Engineer: How does a small helical protein grip a surface where acidic side chains lie alongside nonpolar groups and exposed backbone? That is the problem at this site on a Nudix hydrolase domain-containing protein.

The target sequence is: MPDSVTEPTIETKRIYDGKIINVRVDTVRMPSGKSATREIVEHSHAVCIVPVDEGGNVLLVRQYRKPAEEALLEAPAGGVEDGEVSEEAVLRELQEEIGYTAGNLQHLSSFWVAPGWATEFMHAYLATDLTPSRLEADDDENIEVVRLPFDQALAMFKTGEIKDGKTIAAMLLAQPLLLKK

The starting 67-residue minibinder is: MSKEDLDKAEKTLEQLRAAFEALKKADDDDDDGDGEKGRRRRRRKIRLLQLMRIFRRLIRRMRRRMQ

The predicted pose of the binder on its target:
Amino acid sequence: MPDSVTEPTIETKRIYDGKIINVRVDTVRMPSGKSATREIVEHSHAVCIVPVDEGGNVLLVRQYRKPAEEALLEAPAGGVEDGEVSEEAVLRELQEEIGYTAGNLQHLSSFWVAPGWATEFMHAYLATDLTPSRLEADDDENIEVVRLPFDQALAMFKTGEIKDGKTIAAMLLAQPLLLKK
Amino acid sequence: MSKEDLDKAEKTLEQLRAAFEALKKADDDDDDGDGEKGRRRRRRKIRLLQLMRIFRRLIRRMRRRMQ
């Protein structure tokens, strides 16, 4: 029974309200009848995009990630804004981060990023028929575009040159769609 | 610019969103997804998304000017 395995919230304590995330601690009722606390990071839904050009190159971005204290090679990604459908966010993020729009979008999958502690839900897309189209990026983003053959990027999962989870998932999901007759 | 212009733009955005959702549903139901009809539907979806972004930006500008 779904109700027998749920943890209804008894009390919520808001800890932090930030620009990108909020943090709360819920006191919940466990199925045993005992109480427990759950630390929860609130985040909007997000999109990530696998942009592939006519030559079979994927366009990734390199950006410094403060929590990892490392520059990571990643699929372009960003939050879905109020009122946007996720496909709108895809086109916006592509223009802002890599300077392209896309003539074709294919939904790959939707998944929780870190459900043990965060509410971020990710919608992944393959973007093809890329055409240059610029939109000015946010001032606090410093992003380098890296264009490389798709199969070369796949090999980077094994070497650890790509170690961003959403990127690995999205590219593996896109691969069968790029194997055309 | 007037409140009537803002209302019109908001109604247009709602209509574009409805058209996009209808094409999205038709694409999910279509047996000829890789054929000519499927390709046309996907191109129209992209055009609708582009128009929606134009109107969303326009509405944000109008709201700023009225404040």

Analyst: All structures and binding effects here are predicted, not measured. Each variant is built from and compared with the template, meaning the best design so far. Replacements are always in the binder.

Engineer: In helix 1, Arg17 hydrogen-bonds to the target's Gly83 backbone, and Glu21 grazes target Val85. Are Arg17→Lys and Glu21→Leu expected to increase affinity?

Analyst: Yes, an increase is expected, and both enter the template. Lys17 keeps the hydrogen bond and rests against target Val85, which Leu21 only brushes. Added packing or removing a negative charge near an acidic surface may help, but neither replacement is isolated.

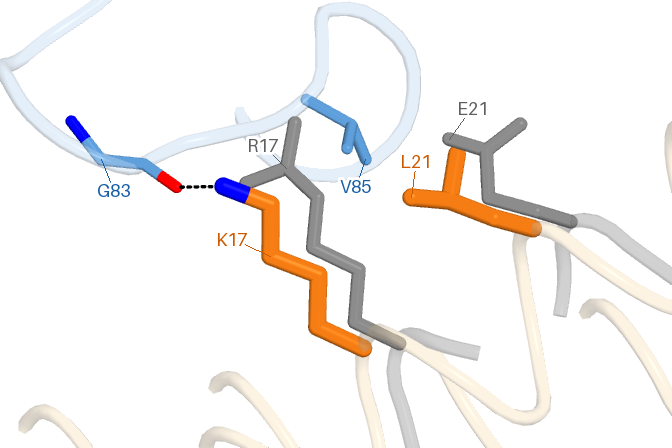
Arg17→Lys and Glu21→Leu beside target Gly83 and Val85, with old side chains gray, new ones orange and target residues blue. In every panel, a dashed line is a polar contact in that particular model; the description keeps to bonds found in a majority of the models.

Engineer: In helix 2, Arg53 lies against target Leu91 and Arg92 and hydrogen-bonds to Gln95. What happens with Arg53→Ile?

Analyst: Predicted affinity rises sharply, so Ile53 is kept. It packs against target Glu88, Leu91 and Arg92, while binder Ile46, Arg56 and Arg57 gain contacts with target Leu91, Asp82 and Glu96, respectively. A compact, branched hydrocarbon probably suits this patch better than a positive charge beside the target's own arginine.

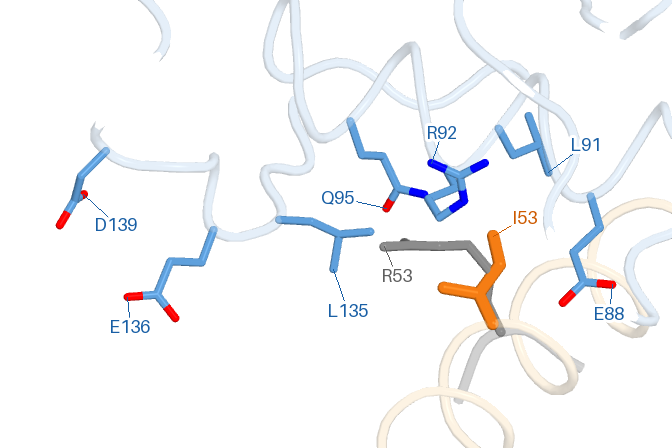
Arg53→Ile among target Glu88, Leu91, Arg92 and Gln95.

Engineer: Phe20 covers target Val85 and Glu87, and Met52 meets target Glu88. Should I worry about Phe20→Met with Met52→Leu?

Analyst: Yes, binding is predicted to worsen greatly. Leu52 still meets Glu88, but Met20 finds no lasting contact, and binder Lys17 and Lys24 lose theirs. The aromatic ring may seat helix 1, though the pairing leaves the cause uncertain.

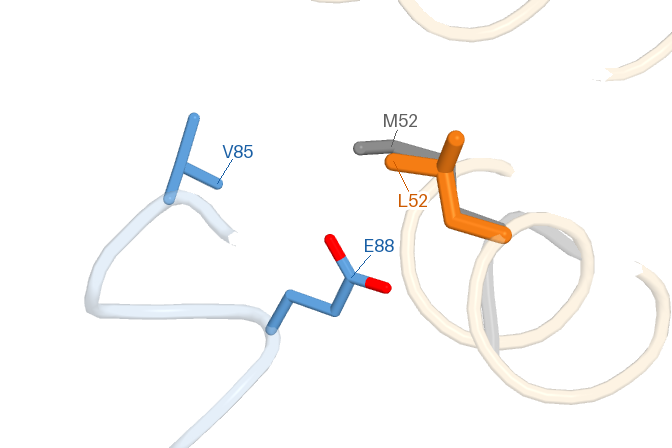
Met52→Leu near target Val85 and Glu88.

Engineer: Met62, in helix 2, has no stable target contact. Is Met62→Ile an improvement or a regression?

Analyst: Neither; it is predicted to perform on par, and the template stays. Ile62 is also unengaged. Binder Arg60 gains a salt bridge to target Asp138 without evident benefit.

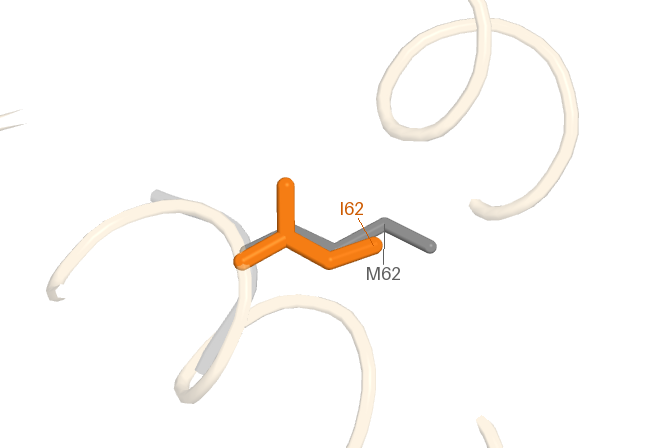
Met62→Ile, with no target residue close enough to draw.

Engineer: Arg56, in helix 2, hydrogen-bonds to the target's Asp82 and Gly83 backbone, lies along Gly83 and Glu84, and forms a salt bridge with Glu88. True or false: Arg56→Tyr would favor binding.

Analyst: False; it is predicted to disfavor binding strongly. Tyr56 trades that network for a hydrogen bond to target Glu81, and binder Ile53 loses touch with Glu88. A neutral phenol presumably cannot match arginine's combination of charge and hydrogen-bond donors.

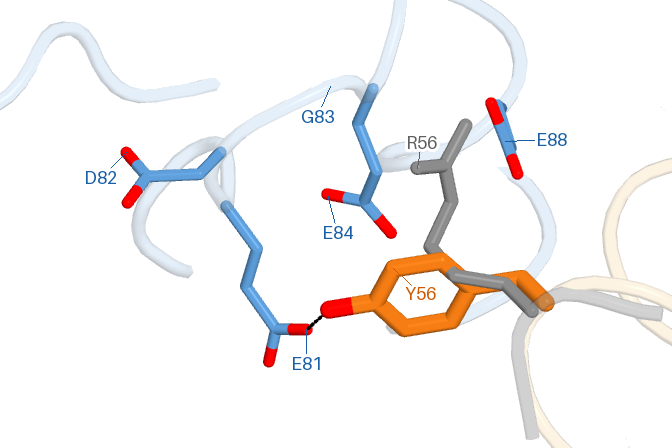
Arg56→Tyr beside target Glu81, Asp82, Gly83, Glu84 and Glu88.

Engineer: In helix 2, Ile46 contacts target Leu91, Gly103 and Leu105, while Arg57 pairs with target Glu96 and leans on Leu135. Would Ile46→Leu with Arg57→Phe be a gain or a loss?

Analyst: A large predicted loss. Leu46 retains only Gly103, and Phe57 has no settled partner. Altered branching may spoil the fit, and the lost salt bridge may contribute.

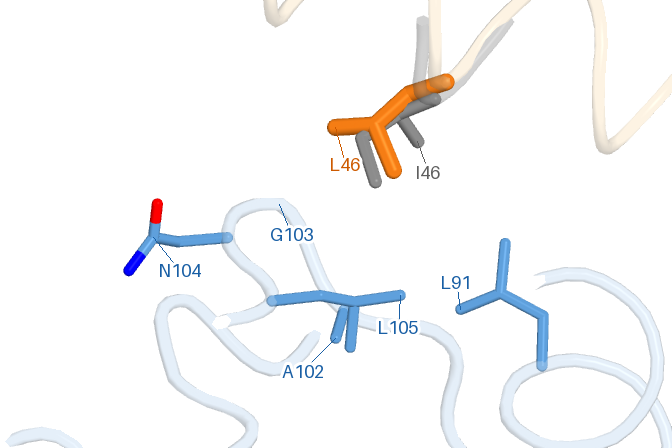
Ile46→Leu near target Leu91, Gly103 and Leu105.

Engineer: Phe20 sits on target Val85 and Glu87, and Arg56 engages target Glu88 and the loop around Gly83. Is Phe20→Lys with Arg56→Tyr expected to increase affinity?

Analyst: No; a steep decrease is expected. No reliable bound arrangement emerges, so new contacts cannot be described. Tyr56 is already costly alone, leaving the effect of Lys20 unknown.

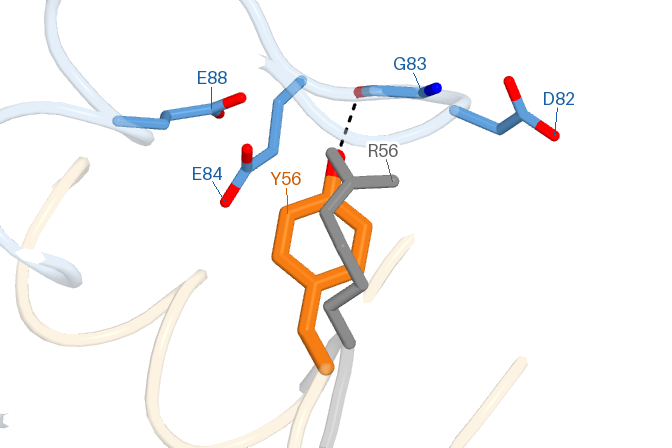
Arg56→Tyr with target Asp82, Gly83, Glu84 and Glu88.

Engineer: Lys45, in helix 2, makes no persistent target contact. What happens with Lys45→Met?

Analyst: Computed affinity holds steady, and Lys45 stays. Methionine does not engage the target either, suggesting that this charge matters little.

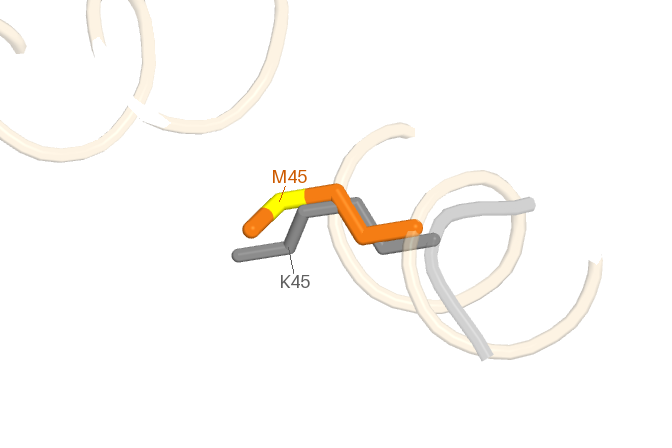
Lys45→Met, with no target residue near enough to show.

Engineer: Lys17 touches target Gly83 and Val85, while Arg56 holds that same loop and target Glu88. Should Lys17→Glu with Arg56→Leu concern me?

Analyst: Yes, predicted binding is far worse, and the binder cannot be placed with confidence. Removing positive charges and adding a carboxylate probably works against this acidic loop, and leucine's side chain cannot donate hydrogen bonds.

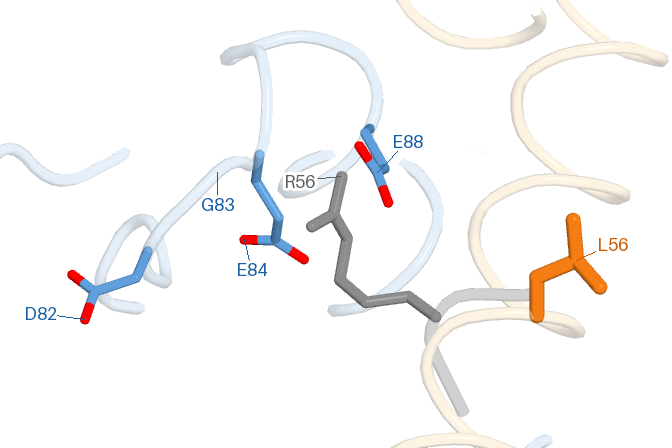
Arg56→Leu, with the variant laid onto the earlier design's pose, near target Asp82, Gly83, Glu84 and Glu88.

Engineer: Arg42, in helix 2, only skims target Asn104. Is Arg42→Thr a step forward or back?

Analyst: Neither; modelled binding is comparable, so the template stands. Thr42 just brushes target Gly103 and Asn104, apparently exchanging one marginal contact for another.

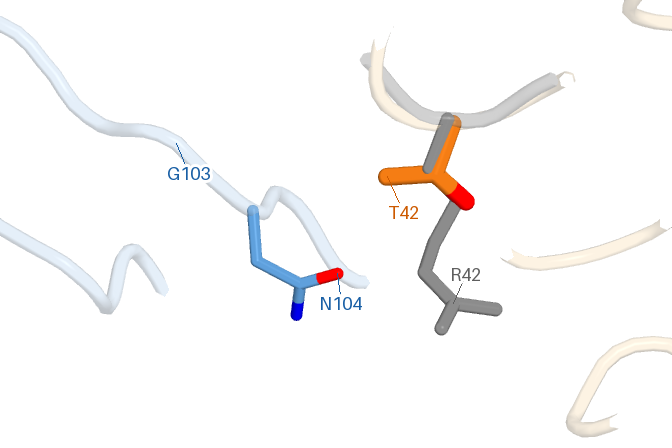
Arg42→Thr beside target Gly103 and Asn104.

Engineer: Lys24, in helix 1, forms a salt bridge with target Glu87. True or false: Lys24→Leu would favor binding.

Analyst: False; weaker binding is predicted. Leu24 scarcely reaches Glu87, and the missing charge pair is the likely cost.

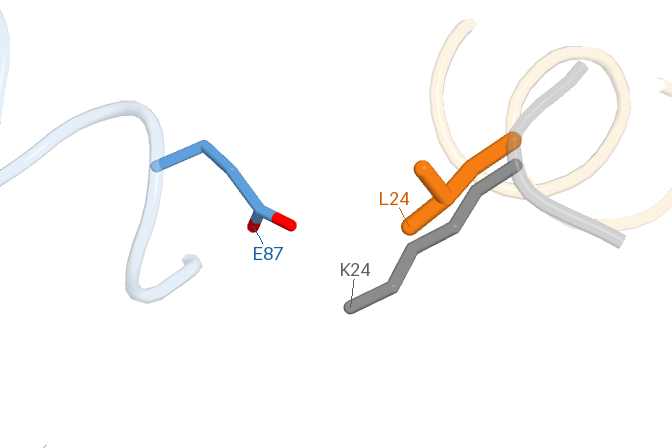
Lys24→Leu beside target Glu87.

Engineer: Lys24 has that bridge, and Ile53 nestles against target Glu88, Leu91 and Arg92. Would Lys24→Arg with Ile53→Leu be a gain or a loss?

Analyst: A predicted loss. Arg24 preserves the bridge, but Leu53 misses Glu88. Binder Ile46 also loses target Leu91, and Arg56 loses part of its hold on the loop. This suggests that shape matters at position 53, although Arg24 could share responsibility.

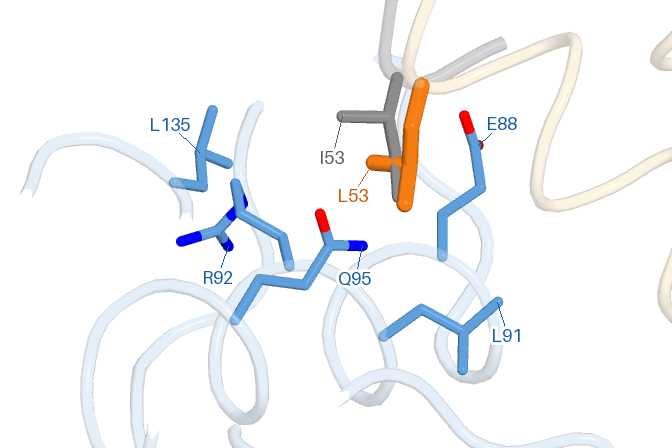
Ile53→Leu among target Glu88, Leu91 and Arg92.

Engineer: Arg42 grazes target Asn104, and Ile46 spans target Leu91, Gly103 and Leu105. What happens with Arg42→Tyr and Ile46→Arg?

Analyst: Predicted affinity falls. Tyr42 hydrogen-bonds to target Asn104 and the backbone from Gly103 to Leu105, and Arg46 bonds to the Gly103 backbone. However, position 46 loses Leu91 and Leu105. The new bonds, which compete with water, may not repay that lost nonpolar packing.

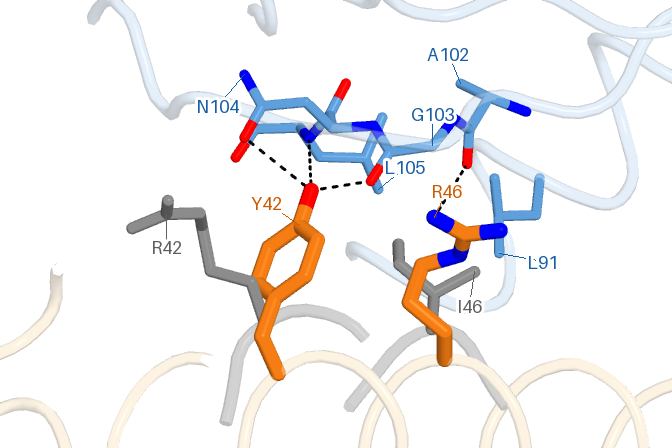
Arg42→Tyr and Ile46→Arg near target Leu91, Gly103, Asn104 and Leu105.

Engineer: Leu16, in helix 1, lacks a regular target partner, while Arg57 contacts target Glu96 and Leu135. Is Leu16→Tyr with Arg57→Met an improvement or a regression?

Analyst: Neither in the predictions, so the pair is not adopted. Tyr16 remains unengaged, and Met57 keeps Leu135 without the salt bridge. That bridge may therefore be dispensable.

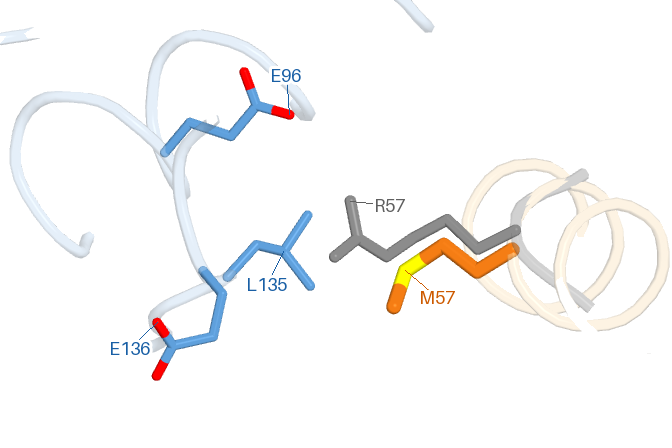
Arg57→Met near target Glu96, Leu135 and Glu136.

Engineer: In helix 2, Arg42 skims target Asn104, and Arg60 forms a salt bridge with target Glu81. Should I worry about Arg42→Met with Arg60→Lys?

Analyst: No, they are expected to enhance binding, and both join the template. Met42 settles against Asn104, while Lys60 preserves the bridge. Closer packing on the target strand is a plausible reason, but the replacements' effects cannot be separated.

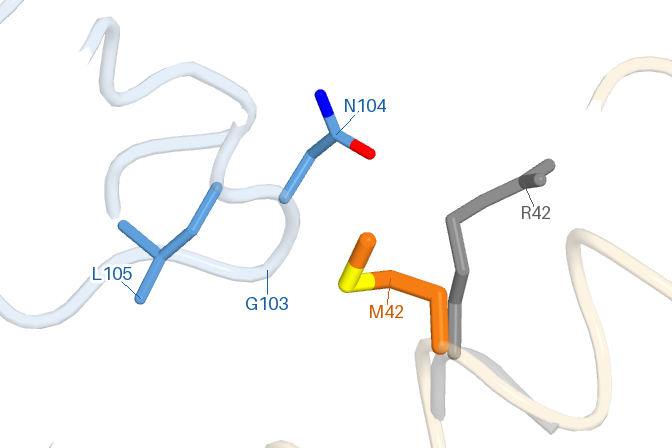
Arg42→Met beside target Gly103, Asn104 and Leu105.

Engineer: Neither Ala26 in helix 1 nor Lys45 in helix 2 consistently touches the target. True or false: Ala26→Ile with Lys45→Met would favor binding.

Analyst: False; predicted binding is essentially unaffected, probably because neither new side chain engages the target. The template is unchanged.

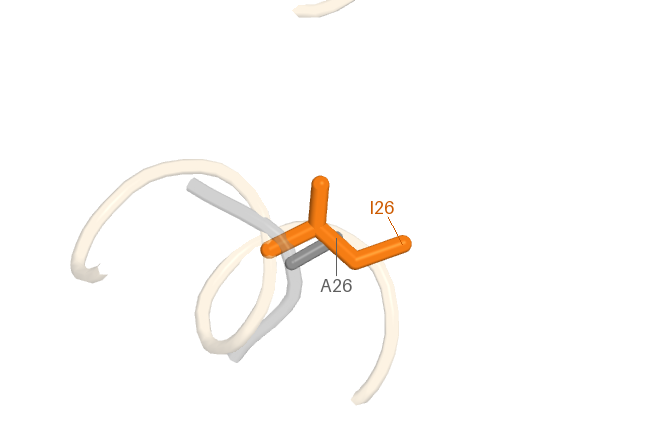
Ala26→Ile, with no target residue within drawing range.

Engineer: Which design comes out best overall?

Analyst: The one carrying Arg17→Lys, Glu21→Leu, Arg42→Met, Arg53→Ile and Arg60→Lys. It has a confidently modelled interface and is predicted to bind far better than the start.

Its sequence is: MSKEDLDKAEKTLEQLKAAFLALKKADDDDDDGDGEKGRRRMRRKIRLLQLMIIFRRLIKRMRRRMQ

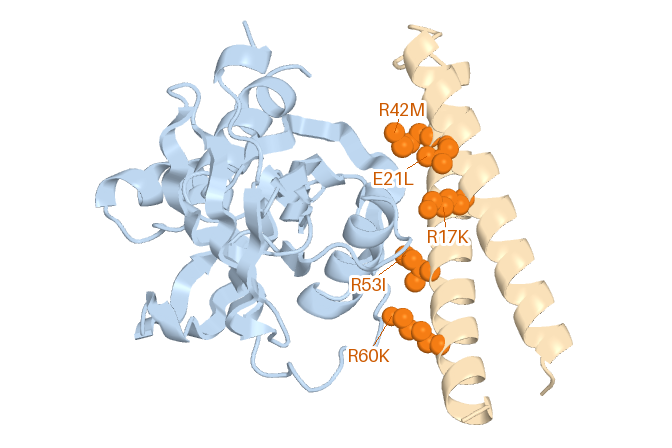
The final complex, with the target pale blue, the binder pale orange and side chains that differ from the start as orange spheres.

Engineer: What does this target want from a binder?

Analyst: The predictions favor a nonpolar face against the target helix bearing Glu88 and Leu91, supplied by binder Ile46, Leu49, Met52 and Ile53. Aromatic Phe20 and flexible Met42 extend that packing to target Val85 and Asn104, respectively.

Around it, they favor positive side chains: Arg56 for the target's acidic loop and Glu88, Lys24 for target Glu87, Lys17 for the target's Gly83 backbone, and Lys60 for target Glu81.

They argue against tyrosine at binder position 56 and leucine at 24. Variants replacing Phe20, Ile46 or Ile53 also fare worse, even with similar hydrophobic residues, though that evidence comes from paired replacements. The changes at noncontacting positions 16, 26, 45 and 62 bring no predicted gain.